# Substitutions in a nanobody against serine acetyltransferase

The target, serine acetyltransferase: MWELIFSDVYRWEGNKRITSLFKCFLKYKGFRFAIFLRFASSTANVPVINIISKLLYALAKIIYTTDINFRCSMGPGFRIHHVFCTTWGPGVKIGANFTALHNVTIAGVNDKYPQIGDNVYIGTGSCILGDVKIGNNVTVGAHTLVNKDVPDNAVVVGSPFRIISYKGSSNMIKNPLPL

The starting nanobody, numbered sequentially along its chain: QVQLVESGGGSVQAGGSLRLSCAASGNSLDFGVMGWFRQAPGKEREGVAALKVYTDDTYYADSVKGRFTVSLDNAKNTVYLQMNSLKPEDTALYYCAAAGVLRPSYRKFLENPDYWGQGTQVTVSA

The predicted pose of the binder on its target:
Amino acid sequence: MWELIFSDVYRWEGNKRITSLFKCFLKYKGFRFAIFLRFASSTANVPVINIISKLLYALAKIIYTTDINFRCSMGPGFRIHHVFCTTWGPGVKIGANFTALHNVTIAGVNDKYPQIGDNVYIGTGSCILGDVKIGNNVTVGAHTLVNKDVPDNAVVVGSPFRIISYKGSSNMIKNPLPL
Amino acid sequence: QVQLVESGGGSVQAGGSLRLSCAASGNSLDFGVMGWFRQAPGKEREGVAALKVYTDDTYYADSVKGRFTVSLDNAKNTVYLQMNSLKPEDTALYYCAAAGVLRPSYRKFLENPDYWGQGTQVTVSA
């Protein structure tokens, strides 16, 4: 758990110092939400503790008006901007250095959920739906519908999406963990 | 201290199947990649199969693709290698290995994983 939390600090501050942990907690609501998410996820199968962490997470979902399921698999270096009006289903799996803005839906269809690789950026208001695989180093533009697989390094926009380049996501991912 | 303990090795006839298990234990089990290496007599150790812990992504060496399947039971911190259609060439000492959560790269895992098991022998007779 702590290794993951400090990996998230790195995404905001470019370092893993304890002073940066304190700064991130005071300054960034996306980081605060990520702490609650990681606590609920890491303790989900630990008796007694899981009751406390789930209650705290239920409160966090109310406070931040956000319904990310703690059974989502979230890799290291998670950064969410403007944690608000965002819904991610329980079967969603996400790799390292994920960046998302607000109002992002990542949801399953018929109990099949999106799978997302490393170094992915999701712009505000986008929907990622169903049994789709988003590759590595992908940029999803604002208000984009992803309803089919996205290849590595693609930049996609629109509803439904089209690929506008293969320039990747490096200019959109701040402070990436070295993978 | 992280420990990886393999089990499931043994002898089998060509065309047979074996399932290897690797249970992880210790005080920090946050892994990014888990997988399997093997070392045949007189040969260098080679990567066989691996998976990324946080996604459904898997890696297989060309020599085992289609025959071997790697999987993970996260609740038990146990990685499996299902080996089907075994050949005498698959005879080797099989090692479980893992890389920490901040190293979710197959390339770096295959070069130098952070943790090793003791190995389990697999012998495939003609």
């Amino acid at each position: 758990m702590w290794e993951l939390i400090f990996s998230d600090v790195y995404r905001w501050e470019g370092n893993k110092r304890i002073t940066s942990l304190f700064k991130c907690f005071l300054k960034y609501k996306g980081f605060r939400f990520a702490i609650f998410l990681r606590f609920a996820s890491s303790t989900a199968n630990v008796p007694v503790i899981n009751i406390i962490s789930k209650l705290l997470y239920a409160l966090a979902k109310i406070i931040y008006t956000t319904d990310i399921n703690f059974r989502c698999s979230m890799g290291p270096g998670f950064r969410i901007h403007h944690v608000f009006c965002t819904t991610w289903g329980p079967g969603v799996k996400i790799g390292a250095n994920f960046t998302a803005l607000h109002n992002v839906t990542i949801a399953g269809v018929n109990d099949k959920y999106p799978q997302i690789g490393d170094n992915v950026y999701i712009g505000t208001g986008s929907c990622i739906l169903g049994d789709v695989k988003i590759g590595n180093n992908v940029t999803v533009g604002a208000h984009t519908l992803v309803n089919k697989d996205v290849p590595d390094n693609a930049v996609v926009v629109g509803s439904p999406f089209r690929i506008i380049s293969y320039k990747g996501s490096s200019n959109m991912i701040k402070n990436p963990l070295p993978l | 201290q992280v420990q990886l303990v393999e089990s499931g090795g043994g002898s089998v006839q060509a065309g047979g199947s074996l399932r290897l298990s690797c249970a992880a234990s210790g005080n920090s089990l946050d892994f990014g990649v888990m997988g399997w290496f093997r070392q045949a007599p007189g040969k260098e150790r080679e990567g066989v199969a691996a998976l990324k812990v946080y996604t459904d992504d898997t890696y297989y060496a060309d020599s085992v693709k289609g025959r071997f399947t790697v999987s993970l039971d996260n609740a038990k911190n146990t990685v499996y290698l299902q080996m089907n259609s075994l050949k005498p060439e698959d005879t080797a000492l099989y090692y479980c290995a893992a890389a920490g959560v901040l190293r979710p790269s197959y390339r770096k895992f295959l070069e130098n994983p952070d943790y090793w098991g003791q190995g389990t022998q697999v012998t495939v007779s003609a």

All structures and binding effects here are model predictions, so experiments might show something different.

## Design 1: Y54→L + D56→N + V101→I

Much weaker binding was computed for Y54→L + D56→N + V101→I than for the starting nanobody, which remained the incumbent, or best design so far. In the binder's CDR2, Y54 had rested on target M74 and G75, and D56 had formed a salt bridge with target K93. In CDR3, V101 had met target E3, L4 and P76. The variant could not be placed reliably, leaving the cause unclear.

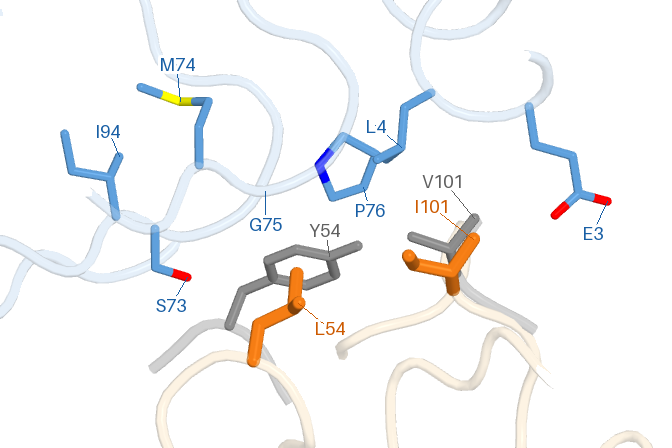
Y54→L and V101→I, with old side chains gray, new ones orange, and target residues including L4, M74 and P76 blue. These views use one predicted model apiece and draw its polar contacts as dashes; some don't hold up in repeat predictions, and the text doesn't count them.

## Design 2: Y54→A + P104→Y

Within the binder, Y54→A + P104→Y decreased predicted affinity and was dropped. Alanine kept the backbone hydrogen bond to target S73 but lost the packing against M74 and G75. In CDR3, Y104 reached beyond target L179 to P76, A96 and D118. Losing the ring at 54 may have outweighed those additions.

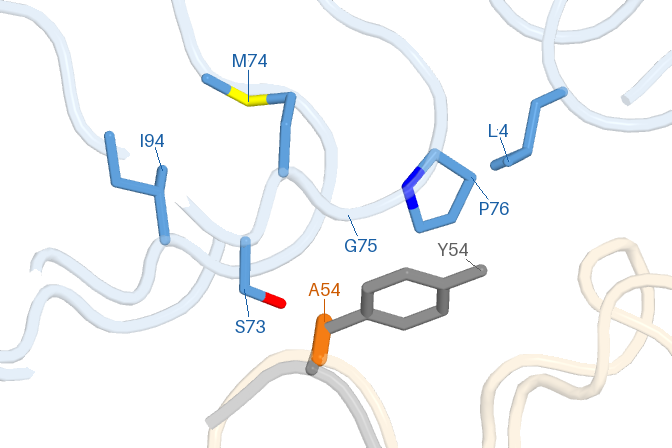
Y54→A beside target S73, M74 and G75.

## Design 3: S28→L + T55→R + L102→I

Compared with the incumbent, S28→L + T55→R + L102→I was predicted to reduce affinity sharply. Binder S28 had only grazed target E3, while L102 leaned on that glutamate and T55 on target I94. No dependable complex emerged. A long, charged arginine might fit poorly beside I94, though it was not tested alone.

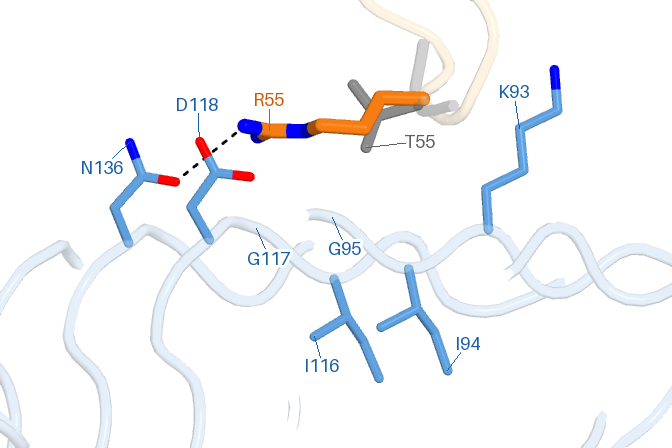
T55→R near target K93, I94 and D118.

## Design 4: V53→T + R107→E

V53→T + R107→E was a predicted loss for binding. Neither binder position, in CDR2 and CDR3 respectively, touched the target consistently before or after, so the contacts did not explain the result.

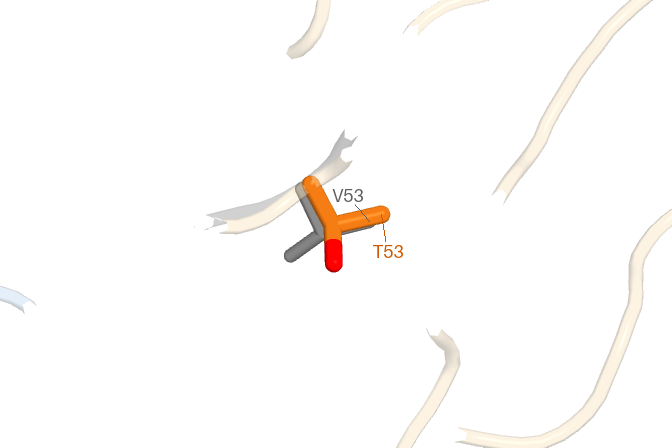
V53→T, with no target residue near enough to draw.

## Design 5: Y54→I + V101→W

Computed binding for Y54→I + V101→W was far weaker, with no trustworthy placement on the target. The binder lost its ring over target M74 and G75 and gained a bulky one where valine had fitted against E3, L4 and P76. Either could have spoiled the fit.

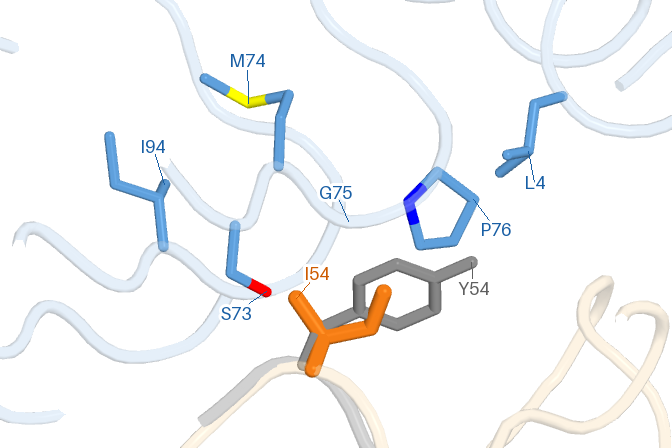
Y54→I overlaid on the earlier design's pose, near target M74, G75 and P76.

## Design 6: Y54→L + D56→L

The Y54→L + D56→L change greatly decreased the binder's modelled affinity. It removed both the flat ring against target G75 and the charge paired with target K93. The resulting binding geometry was uncertain, and the two effects could not be separated.

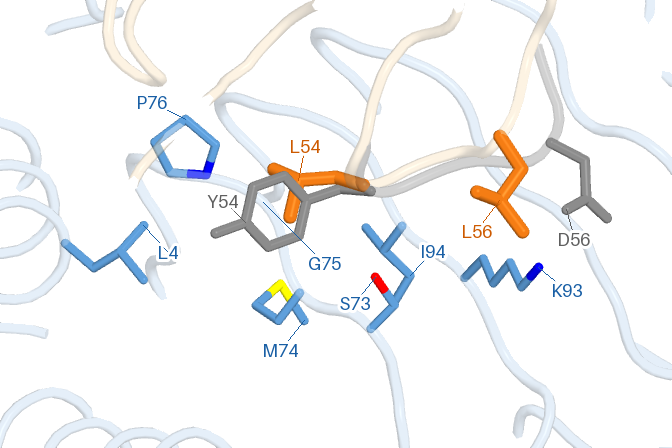
Y54→L and D56→L laid onto the earlier pose, beside target M74, G75 and K93.

## Design 7: D30→Y + T55→E

D30→Y + T55→E was predicted to bind far less tightly than the incumbent. In CDR1, D30 had hydrogen-bonded to the backbone of target M1 while sitting near the like-charged E3. Tyrosine removed that charge, but glutamate at 55 put another where threonine had touched the target's nonpolar I94. Without a reliable structure, neither could be singled out.

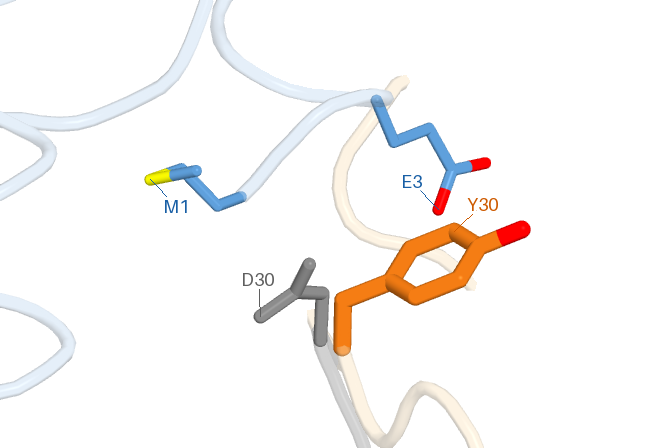
D30→Y superimposed on the earlier pose, with target M1 and E3.

## Design 8: V101→P + L102→G

V101→P + L102→G was a loss for modelled binding, so the starting nanobody stayed the incumbent. Proline held on to target E3 and L4 but not P76, and glycine merely brushed the surface where leucine had packed. Binder R103 gained a salt bridge to target E3, yet binder D30, D56 and K108 lost contacts. Position 102 may have needed a side chain to seat the loop.

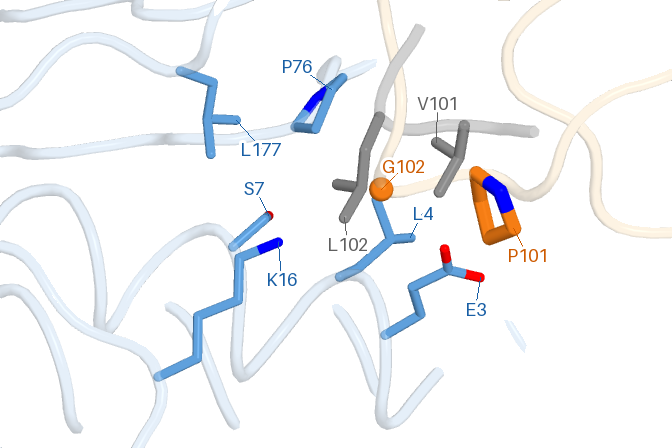
V101→P and L102→G near target E3, L4, S7 and P76.

## Design 9: D30→E + D56→G

Tighter binding was computed for D30→E + D56→G, which became the incumbent. Binder E30 lost the hydrogen bond to target M1 but also escaped the charge of E3, while G56 gave up the salt bridge to target K93. Elsewhere, binder N27, Y54 and L102 gained contacts with target S42, S73 and P76, respectively. Reduced repulsion or a more flexible CDR2 could have been responsible.

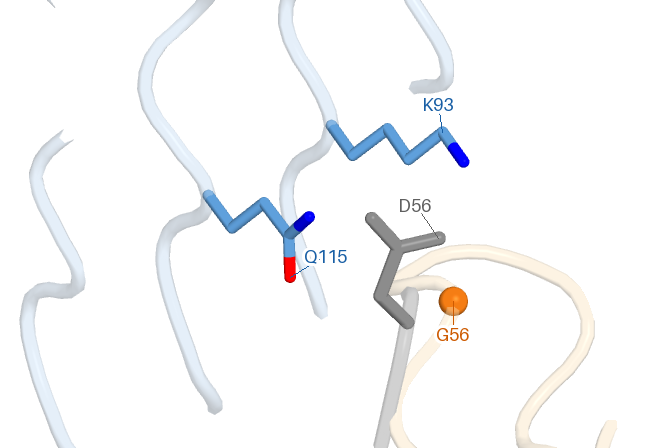
D56→G beside target K93 and Q115.

## Design 10: V101→P + L102→T

Within the new incumbent, V101→P + L102→T increased predicted affinity, and both substitutions were carried forward. Proline retained the packing against target E3 and L4, and threonine added L4 to leucine's contacts with E3 and P76. Binder Y54 and P104 also settled against target P76, and E30 bonded to the target's M1 backbone, although N27 lost its hydrogen bond. The contrast with design 8 suggested that threonine suited 102 better than glycine, but the backgrounds differed.

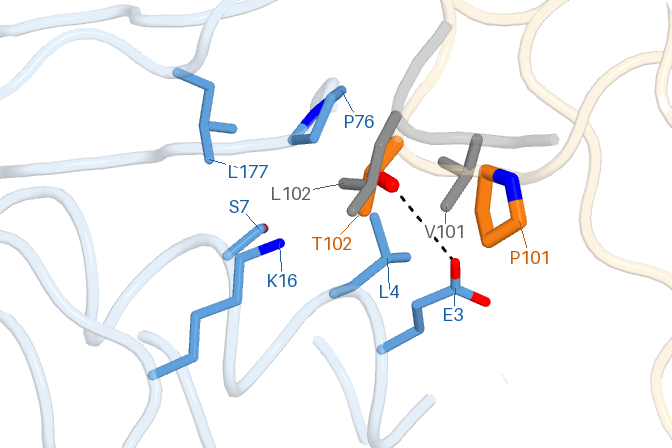
V101→P and L102→T with target E3, L4, S7 and P76.

## Design 11: Y54→P + T55→R + D57→E

Against the incumbent, Y54→P + T55→R + D57→E was predicted to reduce affinity severely, and it yielded no credible complex. Proline removed the aromatic ring and may have distorted the backbone that bonded to target S73. Binder T55 had only skimmed the target, whereas D57 had formed a salt bridge with target K133 that a longer acid might not preserve.

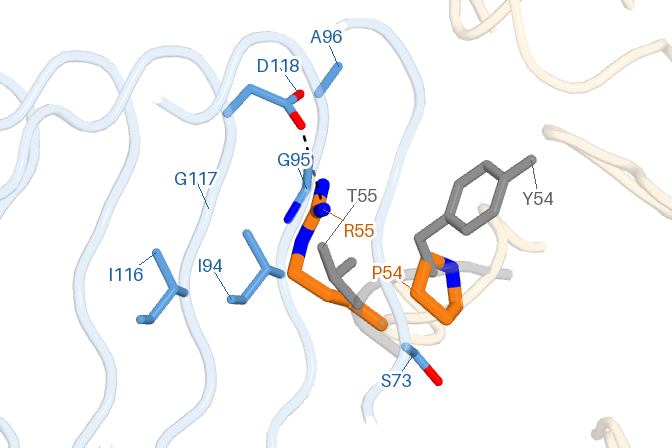
Y54→P and T55→R near target S73, I94 and D118.

## Design 12: D57→H + T102→L + P104→E

D57→H + T102→L + P104→E was a computed loss for binding. Histidine broke the salt bridge to target K133, and leucine lost touch with target L4. Binder E104 traded target P76 and L179 for A96, bringing its negative charge close to D118. Each plausibly contributed.

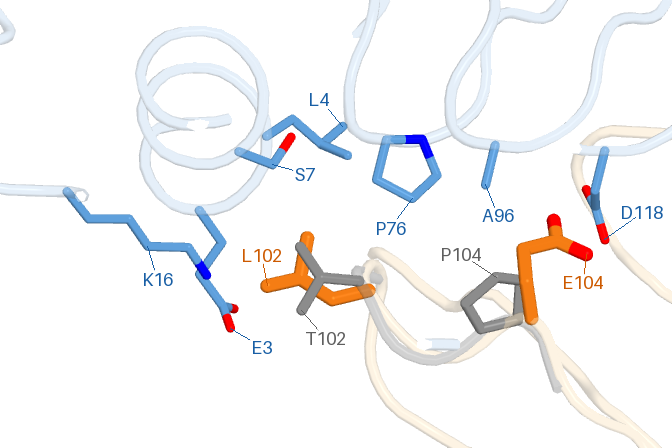
T102→L and P104→E with target L4, P76, A96 and D118.

## Design 13: K52→N + V53→Q + Y54→L

For K52→N + V53→Q + Y54→L, computed binding was much weaker. Asparagine lacked the charge that had paired binder K52 with target D118, and leucine replaced the ring lying across target M74, G75 and P76. Binder V53 had made little contact. The variant's placement was too uncertain to reveal new interactions.

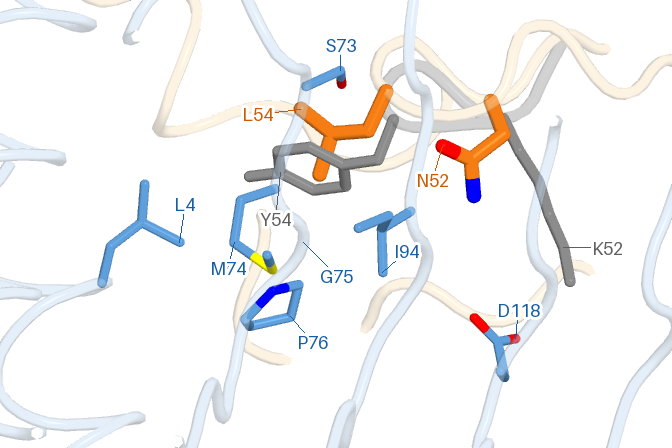
K52→N and Y54→L overlaid on the earlier pose, with target M74, G75, P76 and D118.

## Design 14: Y54→F + A99→L + P104→Y

The Y54→F + A99→L + P104→Y change increased the binder's predicted affinity and gave a new incumbent. Phenylalanine kept tyrosine's contacts and added target L4, a natural partner for a nonpolar ring. Binder Y104 left target L179 and spread across P76, G95, A96 and D118, while L99 made no lasting contact. Binder T55, T102 and S105 gained packing against target I94, S7 and L179, respectively. The rings were plausible contributors, though no substitution was isolated.

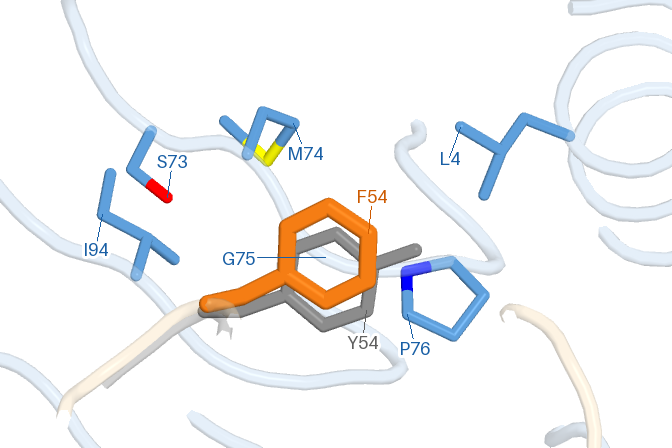
Y54→F among target L4, S73, M74, G75 and P76.

## Design 15: T102→R + S105→Y

Relative to that incumbent, T102→R + S105→Y was predicted to reduce affinity steeply. Binder T102 had nestled among target E3, L4, S7 and P76, hydrogen-bonding to E3, and binder S105 had rested against target L179. The larger replacements may have crowded these sites, but no convincing bound structure was available to check.

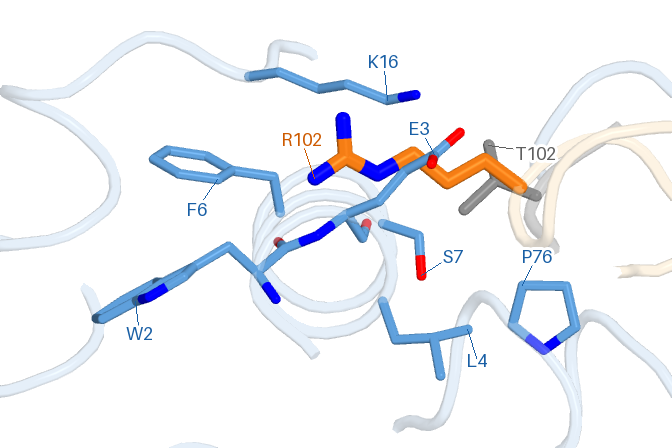
T102→R laid onto the earlier pose, near target E3, L4, S7 and P76.

## Design 16: F54→I + T55→I

F54→I + T55→I was a large loss for predicted binding and was not kept. Binder I54 still touched target S73, M74 and G75, but lost L4, P76 and the backbone hydrogen bond. I55 added packing against target K93, while binder T102 lost its hydrogen bond to target E3. A branched side chain seemed a poor stand-in for the ring, although I55 may have shared the blame.

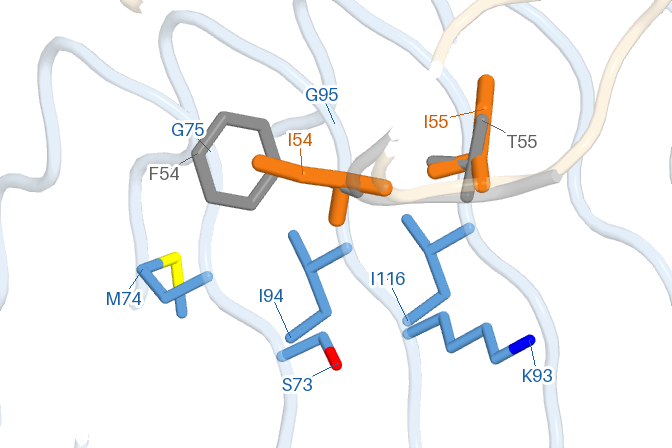
F54→I and T55→I beside target S73, M74, G75, K93 and I94.

## What this target wants from a binder

Design 14 was the overall best, with far better predicted binding than the start. It carried D30→E + Y54→F + D56→G + A99→L + V101→P + L102→T + P104→Y.

Its sequence: QVQLVESGGGSVQAGGSLRLSCAASGNSLEFGVMGWFRQAPGKEREGVAALKVFTGDTYYADSVKGRFTVSLDNAKNTVYLQMNSLKPEDTALYYCAALGPTRYSYRKFLENPDYWGQGTQVTVSA

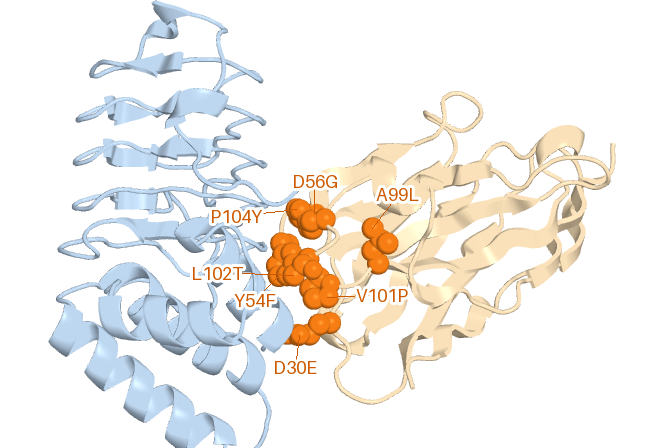
The final complex, with the target pale blue, the binder pale orange and side chains that differ from the start as orange spheres.

The predictions favored aromatic rings at binder positions 54 and 104: phenylalanine over target L4 and M74 to P76, with its backbone bonded to S73, and tyrosine across P76, G95, A96 and D118. Against the target helix bearing E3, L4 and S7, they favored compact residues, namely proline at 101 and a threonine at 102 that could both pack and hydrogen-bond.

Around that core, binder K52 and D57 supplied opposite charges to target D118 and K133. Binder E30 bonded to the target's M1 backbone, T55 met target I94, and S105 and K108 held the target's end at L179. The salt bridge from position 56 appeared dispensable.

The predictions disfavored designs with a nonaromatic residue at 54, a larger residue at 55, glycine or arginine at 102, an acid at 104, or a lost charge at 52 or 57. Because substitutions always came in groups, each of these preferences remained an inference.